Engineer: What is the target, and what are we starting from? I have a bacterial protein from Fodinicurvata, a DUF3253 domain-containing protein, possibly just one domain of it.
Target sequence: MSREAPEPEKQNTALSEDGLDPLAETILELLRDAEPGKTITPTDAARTYAATRPEAKKSRELWRRYLPAARQQALFLARRGDITIYRRGVPQDPHAPVKGLIRLGLASPQS
The binder is an antibody Fv, a VH paired with a VL.
Starting design: VH: QVQLVESGGGLVKPGGSLRLSCAASGFRFSAKITTWIRQAPGQGLEWVSYIVGSRGTTYYADSVKGRFTISRDNAKNSLFLQMNSLRVEDTAVYYCARDYNWNGLDVWGQGTTVTVSS VL: DIQMTQSPSSLSASVGDRVTITCRASQSIGSDLNWYQQKPGKAPKLLIYAASSLQSGVPSRFSGSGSGTDFTLTISSLQPEDFATYYCQQTDWAVEITFGQGTRLEIK

The predicted pose of the binder on its target:
């Protein structure tokens, strides 16, 4: 059970039905829509999400600002069992520190 | 097997309208970047428009802004380009294409031809 | 707007030659550059993404290099099937996508 969310702006109807962070939603959508067995990176999610933001017109590198949050959301999803984090093809324990370059894949339904 | 198939091209007079469609199979459009690219006869590739994210953020080339509208219907797994106020210089083969997570346009359709002439 | 300028506009080369095509961006785009091959009557095919990463299924004689504003596509040993027009494309998201004007490669 996670605690939330700062008070919503009065018009933030864009949140997912689970109250997921938009970056977490982006990760899951990219993975669910991918070809079977494909993985993505936190950078892929950060770039995709940044492209949807109004601020994108002001900075070519806006996506870099979302990288730490995308990585945090990937850990959150992995701890929830929705995704698996890989490093060099090896599944990582989402409850341990994960450093370096990672890839993200869908977990099995019961994981 | 991933595939994109365009349709809806044809001959139209200047000032007229056409709606192009692109149907995807083997993958879902929803969060991916999907794009219209055109190529006039004997010319290079010109980006027209793309749509990104599940909520459908859109971008347009200056040459088509205000005249063309990109849209996506996730239930039909289809991309559309509504072209209004067509001009002779809009004559081209129109391709739809997918960008897989900023790794380039890795899937293209065969294209549909739009001819704008009197 | 970012302009992409390719050089040369066309060239002829013999089978086995090393061929180099360049692409220059009007402002820095990091490594956000792709290369495409287009044969007559066909849609373009992605060769290289992120300046230097080879797309799956593309022969290893193709390679890309560069960052910032100057980028190069190299064919290490030209084959007869490499007759095509080559395009660079900036992929940095910056609200637009821009292609170079193309380089036509003719094989003797």

Analyst: Those are the two partners. Everything said here about structures and outcomes is computed; none of it has been measured. Binder residues carry H: or L:, target residues have no prefix, and numbering runs sequentially along each chain.

Engineer: Where does the binder sit?

Analyst: On two helical stretches, E29 to D33 and D44 to K57, plus the loop from A34 to I40 and the nearby R60 and E61. The surface mixes acids (E29, D33, E35, D44), bases (R47, K57, R60) and small residues such as A51 and T52. In the starting model, H:R98 pairs with E35, H:W102 lies over R47, T48 and A51, and L:D32 and L:D92 form salt bridges with R47 and R60.

Engineer: The first round changes two CDR-H2 residues, H:V52L and H:Y59L. H:V52 touches A51, and H:Y59 hydrogen-bonds to A51's backbone. What happens?

Analyst: The modelled interaction gets much weaker, so the start remains the best design so far. The prediction no longer settles on a reliable placement, so there are no new contacts to read. Leucine cannot replace tyrosine's side-chain hydrogen bond, which may contribute, but the swaps came together.

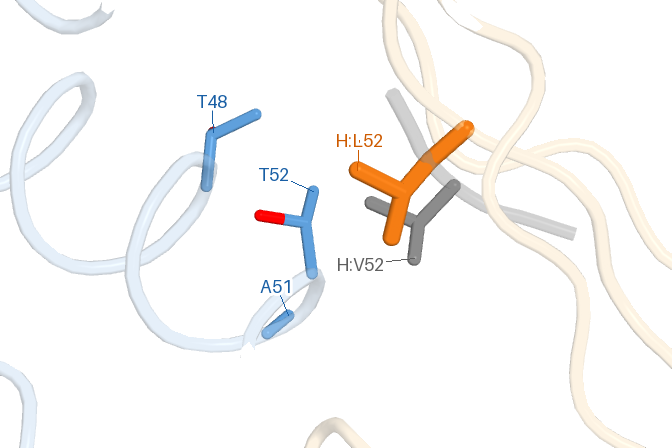
H:V52L, with the old side chain in gray, the new one in orange and target residues T48, A51 and T52 in blue. Throughout, dashed lines are the polar contacts of just the one model drawn; the description keeps to bonds found in a majority of the models.

Engineer: Next come H:T57F in CDR-H2, where the threonine rests against T52, and L:I29F in CDR-L1, near R60.

Analyst: Predicted affinity drops sharply, and the best design so far stays put. Again no dependable placement emerges. Phenylalanine is much bulkier than threonine, so crowding near T52 is a plausible cause, though L:I29F could share the blame.

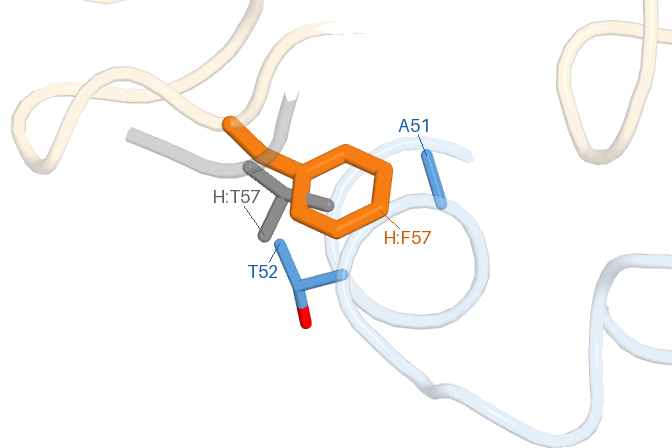
H:T57F beside target residues A51 and T52.

Engineer: Now H:S54G in CDR-H2 and L:D92Y in CDR-L3. The serine hydrogen-bonds to E29, and the aspartate has its salt bridge with R60.

Analyst: The modelled interface improves, and this pair becomes the best design so far. On paper it gives up two polar contacts: H:G54 is only near E29, and L:Y92 lies against R60 without a salt bridge. An aromatic ring can still make favorable contact with an arginine, which may compensate, but the pair cannot be separated.

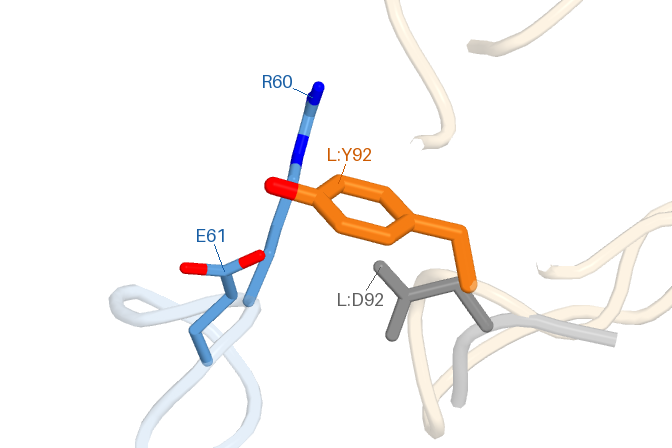
L:D92Y beside target residues R60 and E61.

Engineer: On that design, try H:K32L in CDR-H1, where the lysine lies against D33, and L:T91L in CDR-L3, which has no steady target contact.

Analyst: The pair is predicted to be helpful and is carried forward. H:L32 still touches D33 and its backbone now hydrogen-bonds there, while L:L91 makes no steady contact. Elsewhere, H:Y100 reaches I40 and H:W102 reaches D44, though H:A31 leaves L30 and H:R98 comes near the like-charged K38. Losing a lysine beside an acid looks unfavorable on charge alone, so the wider rearrangement may matter more.

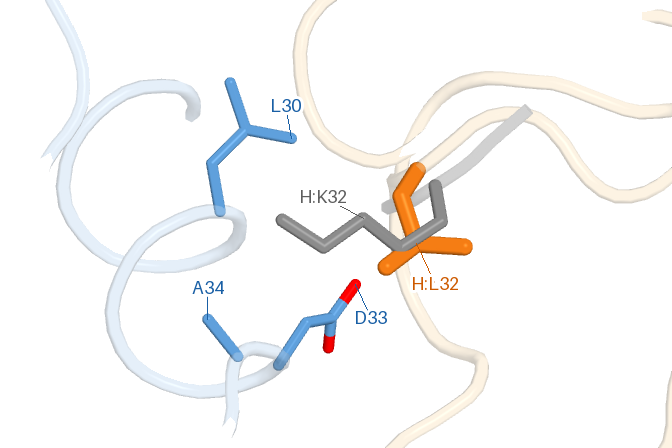
H:K32L beside target residues L30, D33 and A34.

Engineer: Back to position 57 with H:T57I, plus L:Y92D, which restores the original aspartate.

Analyst: Predicted affinity decreases, so neither swap is kept. H:I57 still touches T52, and L:D92 regains its salt bridge with R60, joined by L:D32. But H:Y59 loses K57 and L:V95 loses A56. The extra charge pairing evidently doesn't make up for the rest in the model; which swap costs more is unclear.

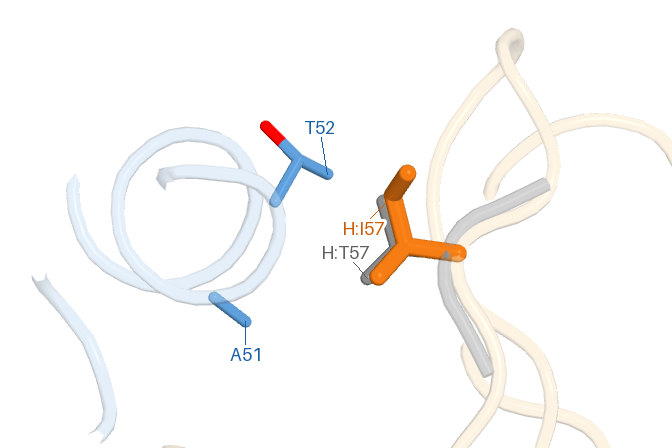
H:T57I beside target residues A51 and T52.

Engineer: What about two tryptophans turned acidic, H:W102E in CDR-H3 and L:W93E in CDR-L3? The first spans D44, R47, T48 and A51; the second covers R60, E61 and W63.

Analyst: This is predicted to be very harmful, and the best design so far is unchanged. The model finds no trustworthy arrangement. Both swaps remove a large aromatic surface, and glutamate at H:102 would also sit near the acidic D44, so a loss is unsurprising.

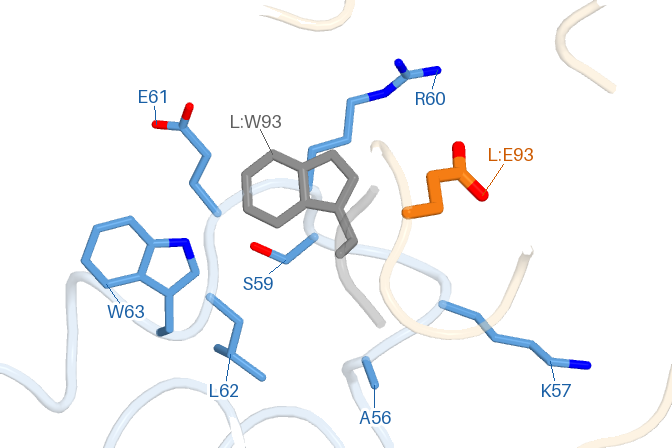
L:W93E laid onto the earlier design's pose, with target residues A56, K57, S59, R60, E61, L62 and W63.

Engineer: Two subtler swaps: H:F29L in CDR-H1, near D33, and H:V52I in CDR-H2, loosely placed by T48, A51 and T52.

Analyst: The modelled interaction gets stronger, and both swaps join the best design so far. H:I52 now sits firmly against T48 and A51, while H:L29 stays as marginal as the phenylalanine was. H:Y59 gives up K57. Isoleucine's slightly larger nonpolar side chain probably suits this small-residue patch, although H:F29L may also contribute.

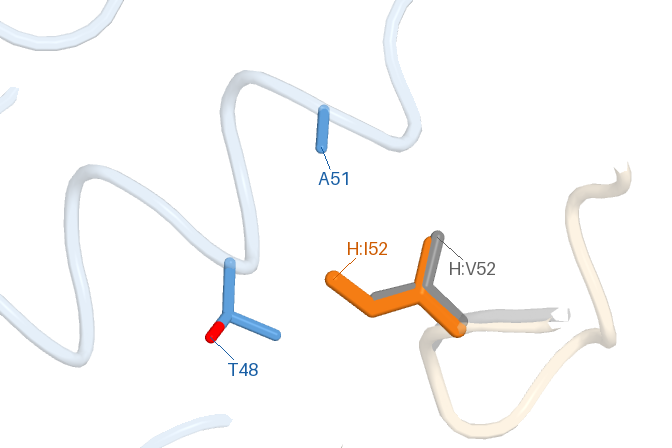
H:V52I beside target residues T48 and A51.

Engineer: From there, H:L32H in CDR-H1 and L:W93E again in CDR-L3. The leucine contacts D33, the tryptophan R60.

Analyst: The modelled interface deteriorates badly, and both are dropped. No credible placement is predicted. Glutamate might attract R60, but it lacks tryptophan's broad aromatic surface; how much H:L32H adds can't be told.

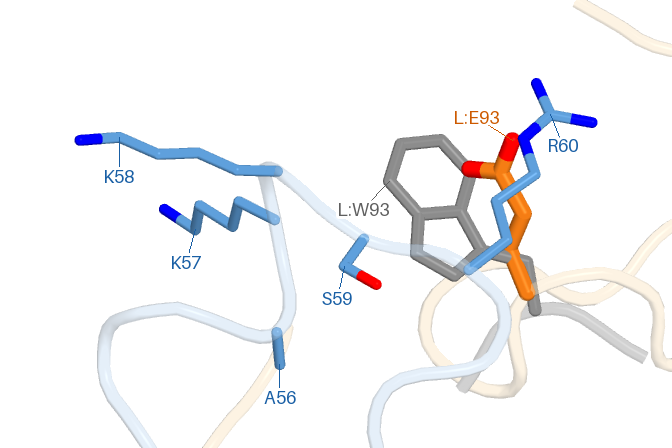
L:W93E laid onto the earlier design's pose, with target residues A56, K57, K58, S59 and R60.

Engineer: Consider H:S30R in CDR-H1, where the serine hydrogen-bonds to D33 through both side chain and backbone, with L:V95P in CDR-L3, where the valine touches A56 and K57.

Analyst: Predicted affinity falls steeply, leaving the best design so far in place. H:R30 does form a salt bridge with D33, but the serine's hydrogen bonds go, as does the one from H:L32's backbone. L:P95 slips away from A56 and K57. One new charge pair probably cannot repay those combined losses.

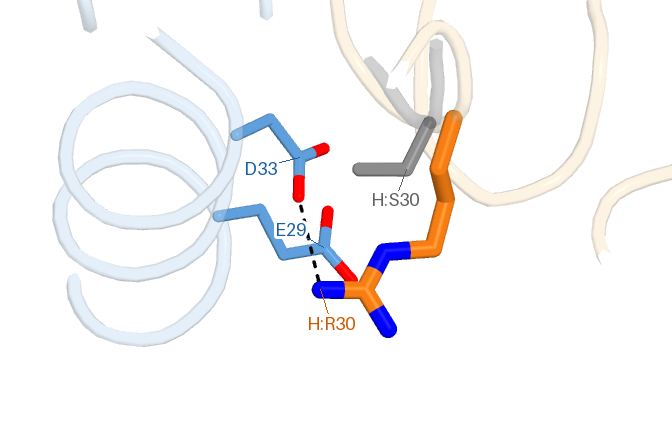
H:S30R beside target residues E29 and D33.

Engineer: Then H:L32R in CDR-H1 and L:Y92E in CDR-L3, where the tyrosine now hydrogen-bonds to E61.

Analyst: They are predicted to be strongly harmful, so neither is adopted. H:R32 turns to L30 instead of D33, and several CDR-H1 contacts with D33 vanish, including those of H:R28 and H:S30. L:E92 loses E61, plausibly because two acids repel. New contacts to L30, E29 and E35 don't rescue the prediction.

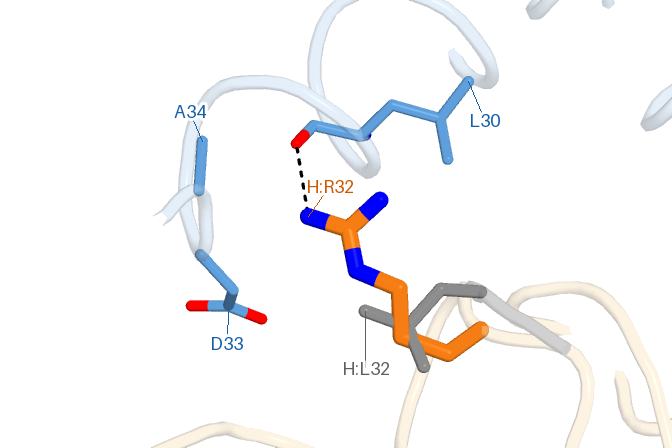
H:L32R beside target residues L30, D33 and A34.

Engineer: A gentler pair: H:L29Q in CDR-H1 and H:Y100F in CDR-H3. The tyrosine touches A34, K38 and I40.

Analyst: Predicted affinity is essentially unchanged, and the best design so far is retained. H:F100 keeps all three contacts, and H:Q29 stays at the margin near D33. The tyrosine's hydroxyl therefore seems dispensable here, unless the two swaps offset each other.

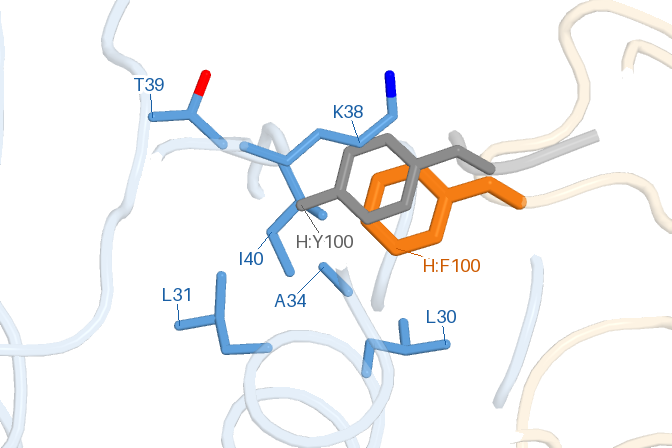
H:Y100F beside target residues L30, L31, A34, K38, T39 and I40.

Engineer: How about H:G26Y and H:S30T, both in CDR-H1? The glycine is only near E35; the serine has its hydrogen bonds to D33.

Analyst: The pair is predicted to be harmless, with no real gain, so the best design so far stands. H:T30 preserves both kinds of hydrogen bond to D33, as expected from another small hydroxyl side chain. H:Y26 gains no firm hold on E35 despite its size.

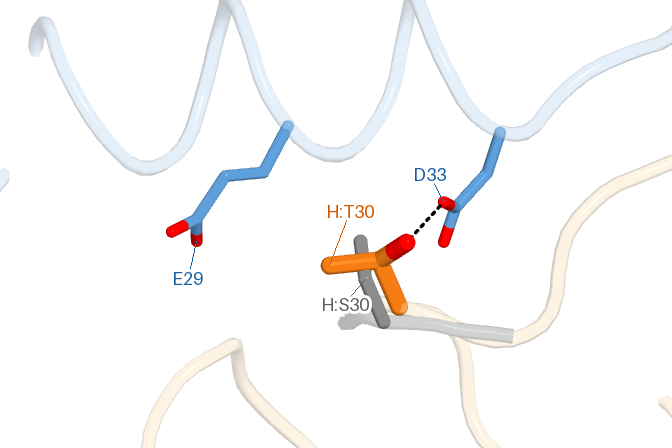
H:S30T beside target residues E29 and D33.

Engineer: Next, H:R28T in CDR-H1, where the arginine lies against R32 and D33, and L:Y92D in CDR-L3.

Analyst: The modelled interaction weakens greatly, and the swaps are set aside. H:T28 keeps its backbone pairing with D33 but loses R32, and the backbone hydrogen bonds from H:S30 and H:L32 disappear. L:D92 trades E61 for a salt bridge with R60. Losing arginine's positive charge beside D33 may hurt, but L:Y92D clouds the reading.

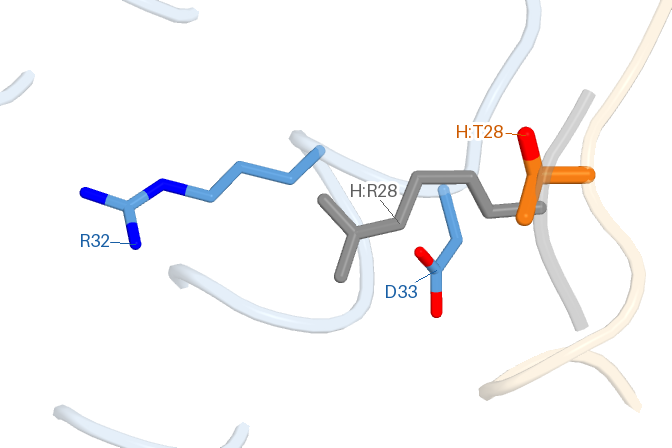
H:R28T beside target residues R32 and D33.

Engineer: Now larger aromatics, H:T57Y in CDR-H2 and H:Y100W in CDR-H3.

Analyst: The interface is predicted to be much worse, so the best design so far holds. Both new side chains keep their neighbors, and H:W100 even adds T39. Yet H:I52 loses A51 and L:V95 loses A56. Added bulk may disturb the fit elsewhere, but the contacts don't show which swap is responsible.

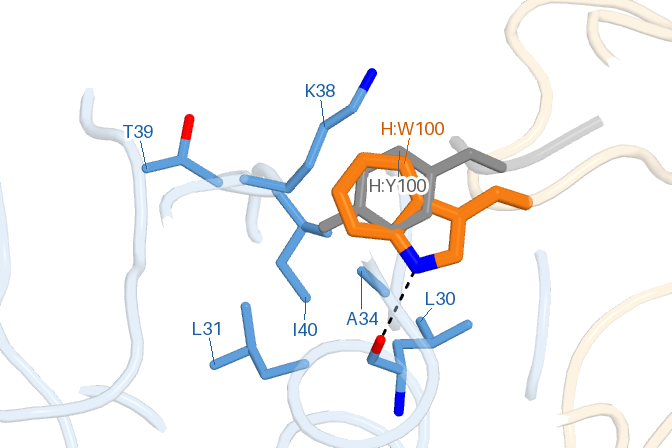
H:Y100W beside target residues L30, L31, A34, K38, T39 and I40.

Engineer: And H:F27Q with H:R28K, neighbors in CDR-H1? The phenylalanine is near D33 and E35.

Analyst: Predicted affinity decreases markedly, and neither swap is carried forward. H:Q27 gains hydrogen bonds to the backbones of D33 and E35, but H:K28 loses its firm contacts with R32 and D33, and H:L32 loses its backbone bond. Keeping the positive charge at H:28 is evidently not enough in this pairing.

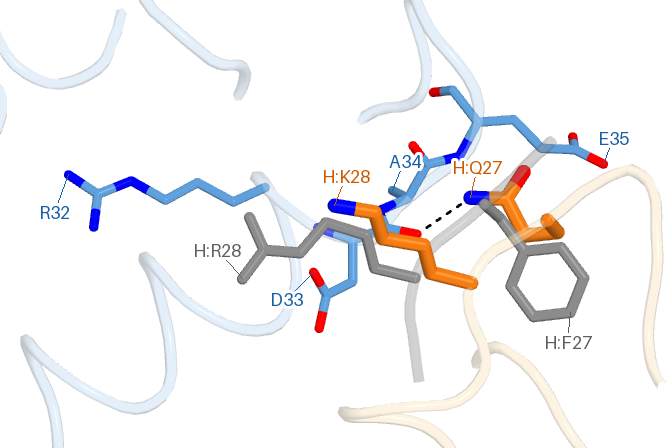
H:F27Q and H:R28K beside target residues R32, D33, A34 and E35.

Engineer: So which design comes out on top?

Analyst: The one reached with H:F29L and H:V52I, which also carries H:S54G, L:D92Y, H:K32L and L:T91L. Its modelled interaction is far stronger than the start's.
Final design: VH: QVQLVESGGGLVKPGGSLRLSCAASGFRLSALITTWIRQAPGQGLEWVSYIIGGRGTTYYADSVKGRFTISRDNAKNSLFLQMNSLRVEDTAVYYCARDYNWNGLDVWGQGTTVTVSS VL: DIQMTQSPSSLSASVGDRVTITCRASQSIGSDLNWYQQKPGKAPKLLIYAASSLQSGVPSRFSGSGSGTDFTLTISSLQPEDFATYYCQQLYWAVEITFGQGTRLEIK

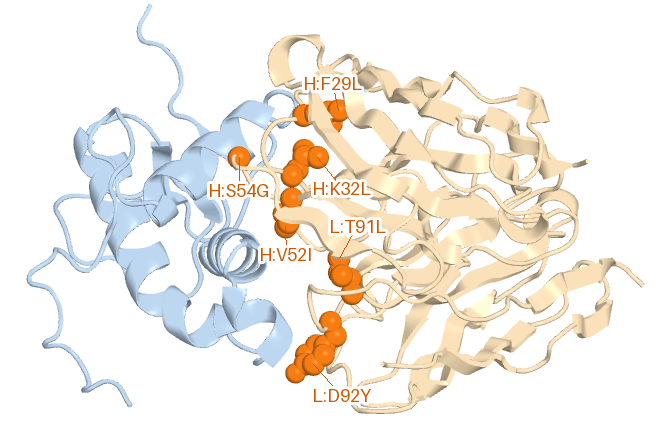
The whole final complex, with the target in pale blue, the binder in pale orange and the side chains that differ from the start as orange spheres.

Engineer: What does this target want from a binder?

Analyst: The predictions favor a CDR-H1 that holds D33 closely: arginine at H:28, a small hydroxyl residue at H:30 and leucine at H:32. Arginine at H:30 or H:32 came with large predicted losses, so adding positive charge near D33 is no guarantee.

Over T48, A51 and T52, they favor isoleucine at H:52, tyrosine at H:59 and compact threonine at H:57; every larger residue tried at H:57 accompanied a loss. In CDR-H3, H:100 accepts tyrosine or phenylalanine, while tryptophan appeared only in a losing pair. H:W102 spans D44 to A51 and looks worth keeping. H:R98 to E35 and L:D32 to R47 are sensible charge pairs, though neither was varied.

On the light chain, aromatics look best at L:92 and L:93, near R60 and E61. Acids there lost in every later round, even when L:D92 regained its salt bridge with R60. Valine at L:95 is the safer choice beside A56 and K57. Since all swaps came in pairs, these are leanings rather than isolated effects, and whether the design really binds remains unknown.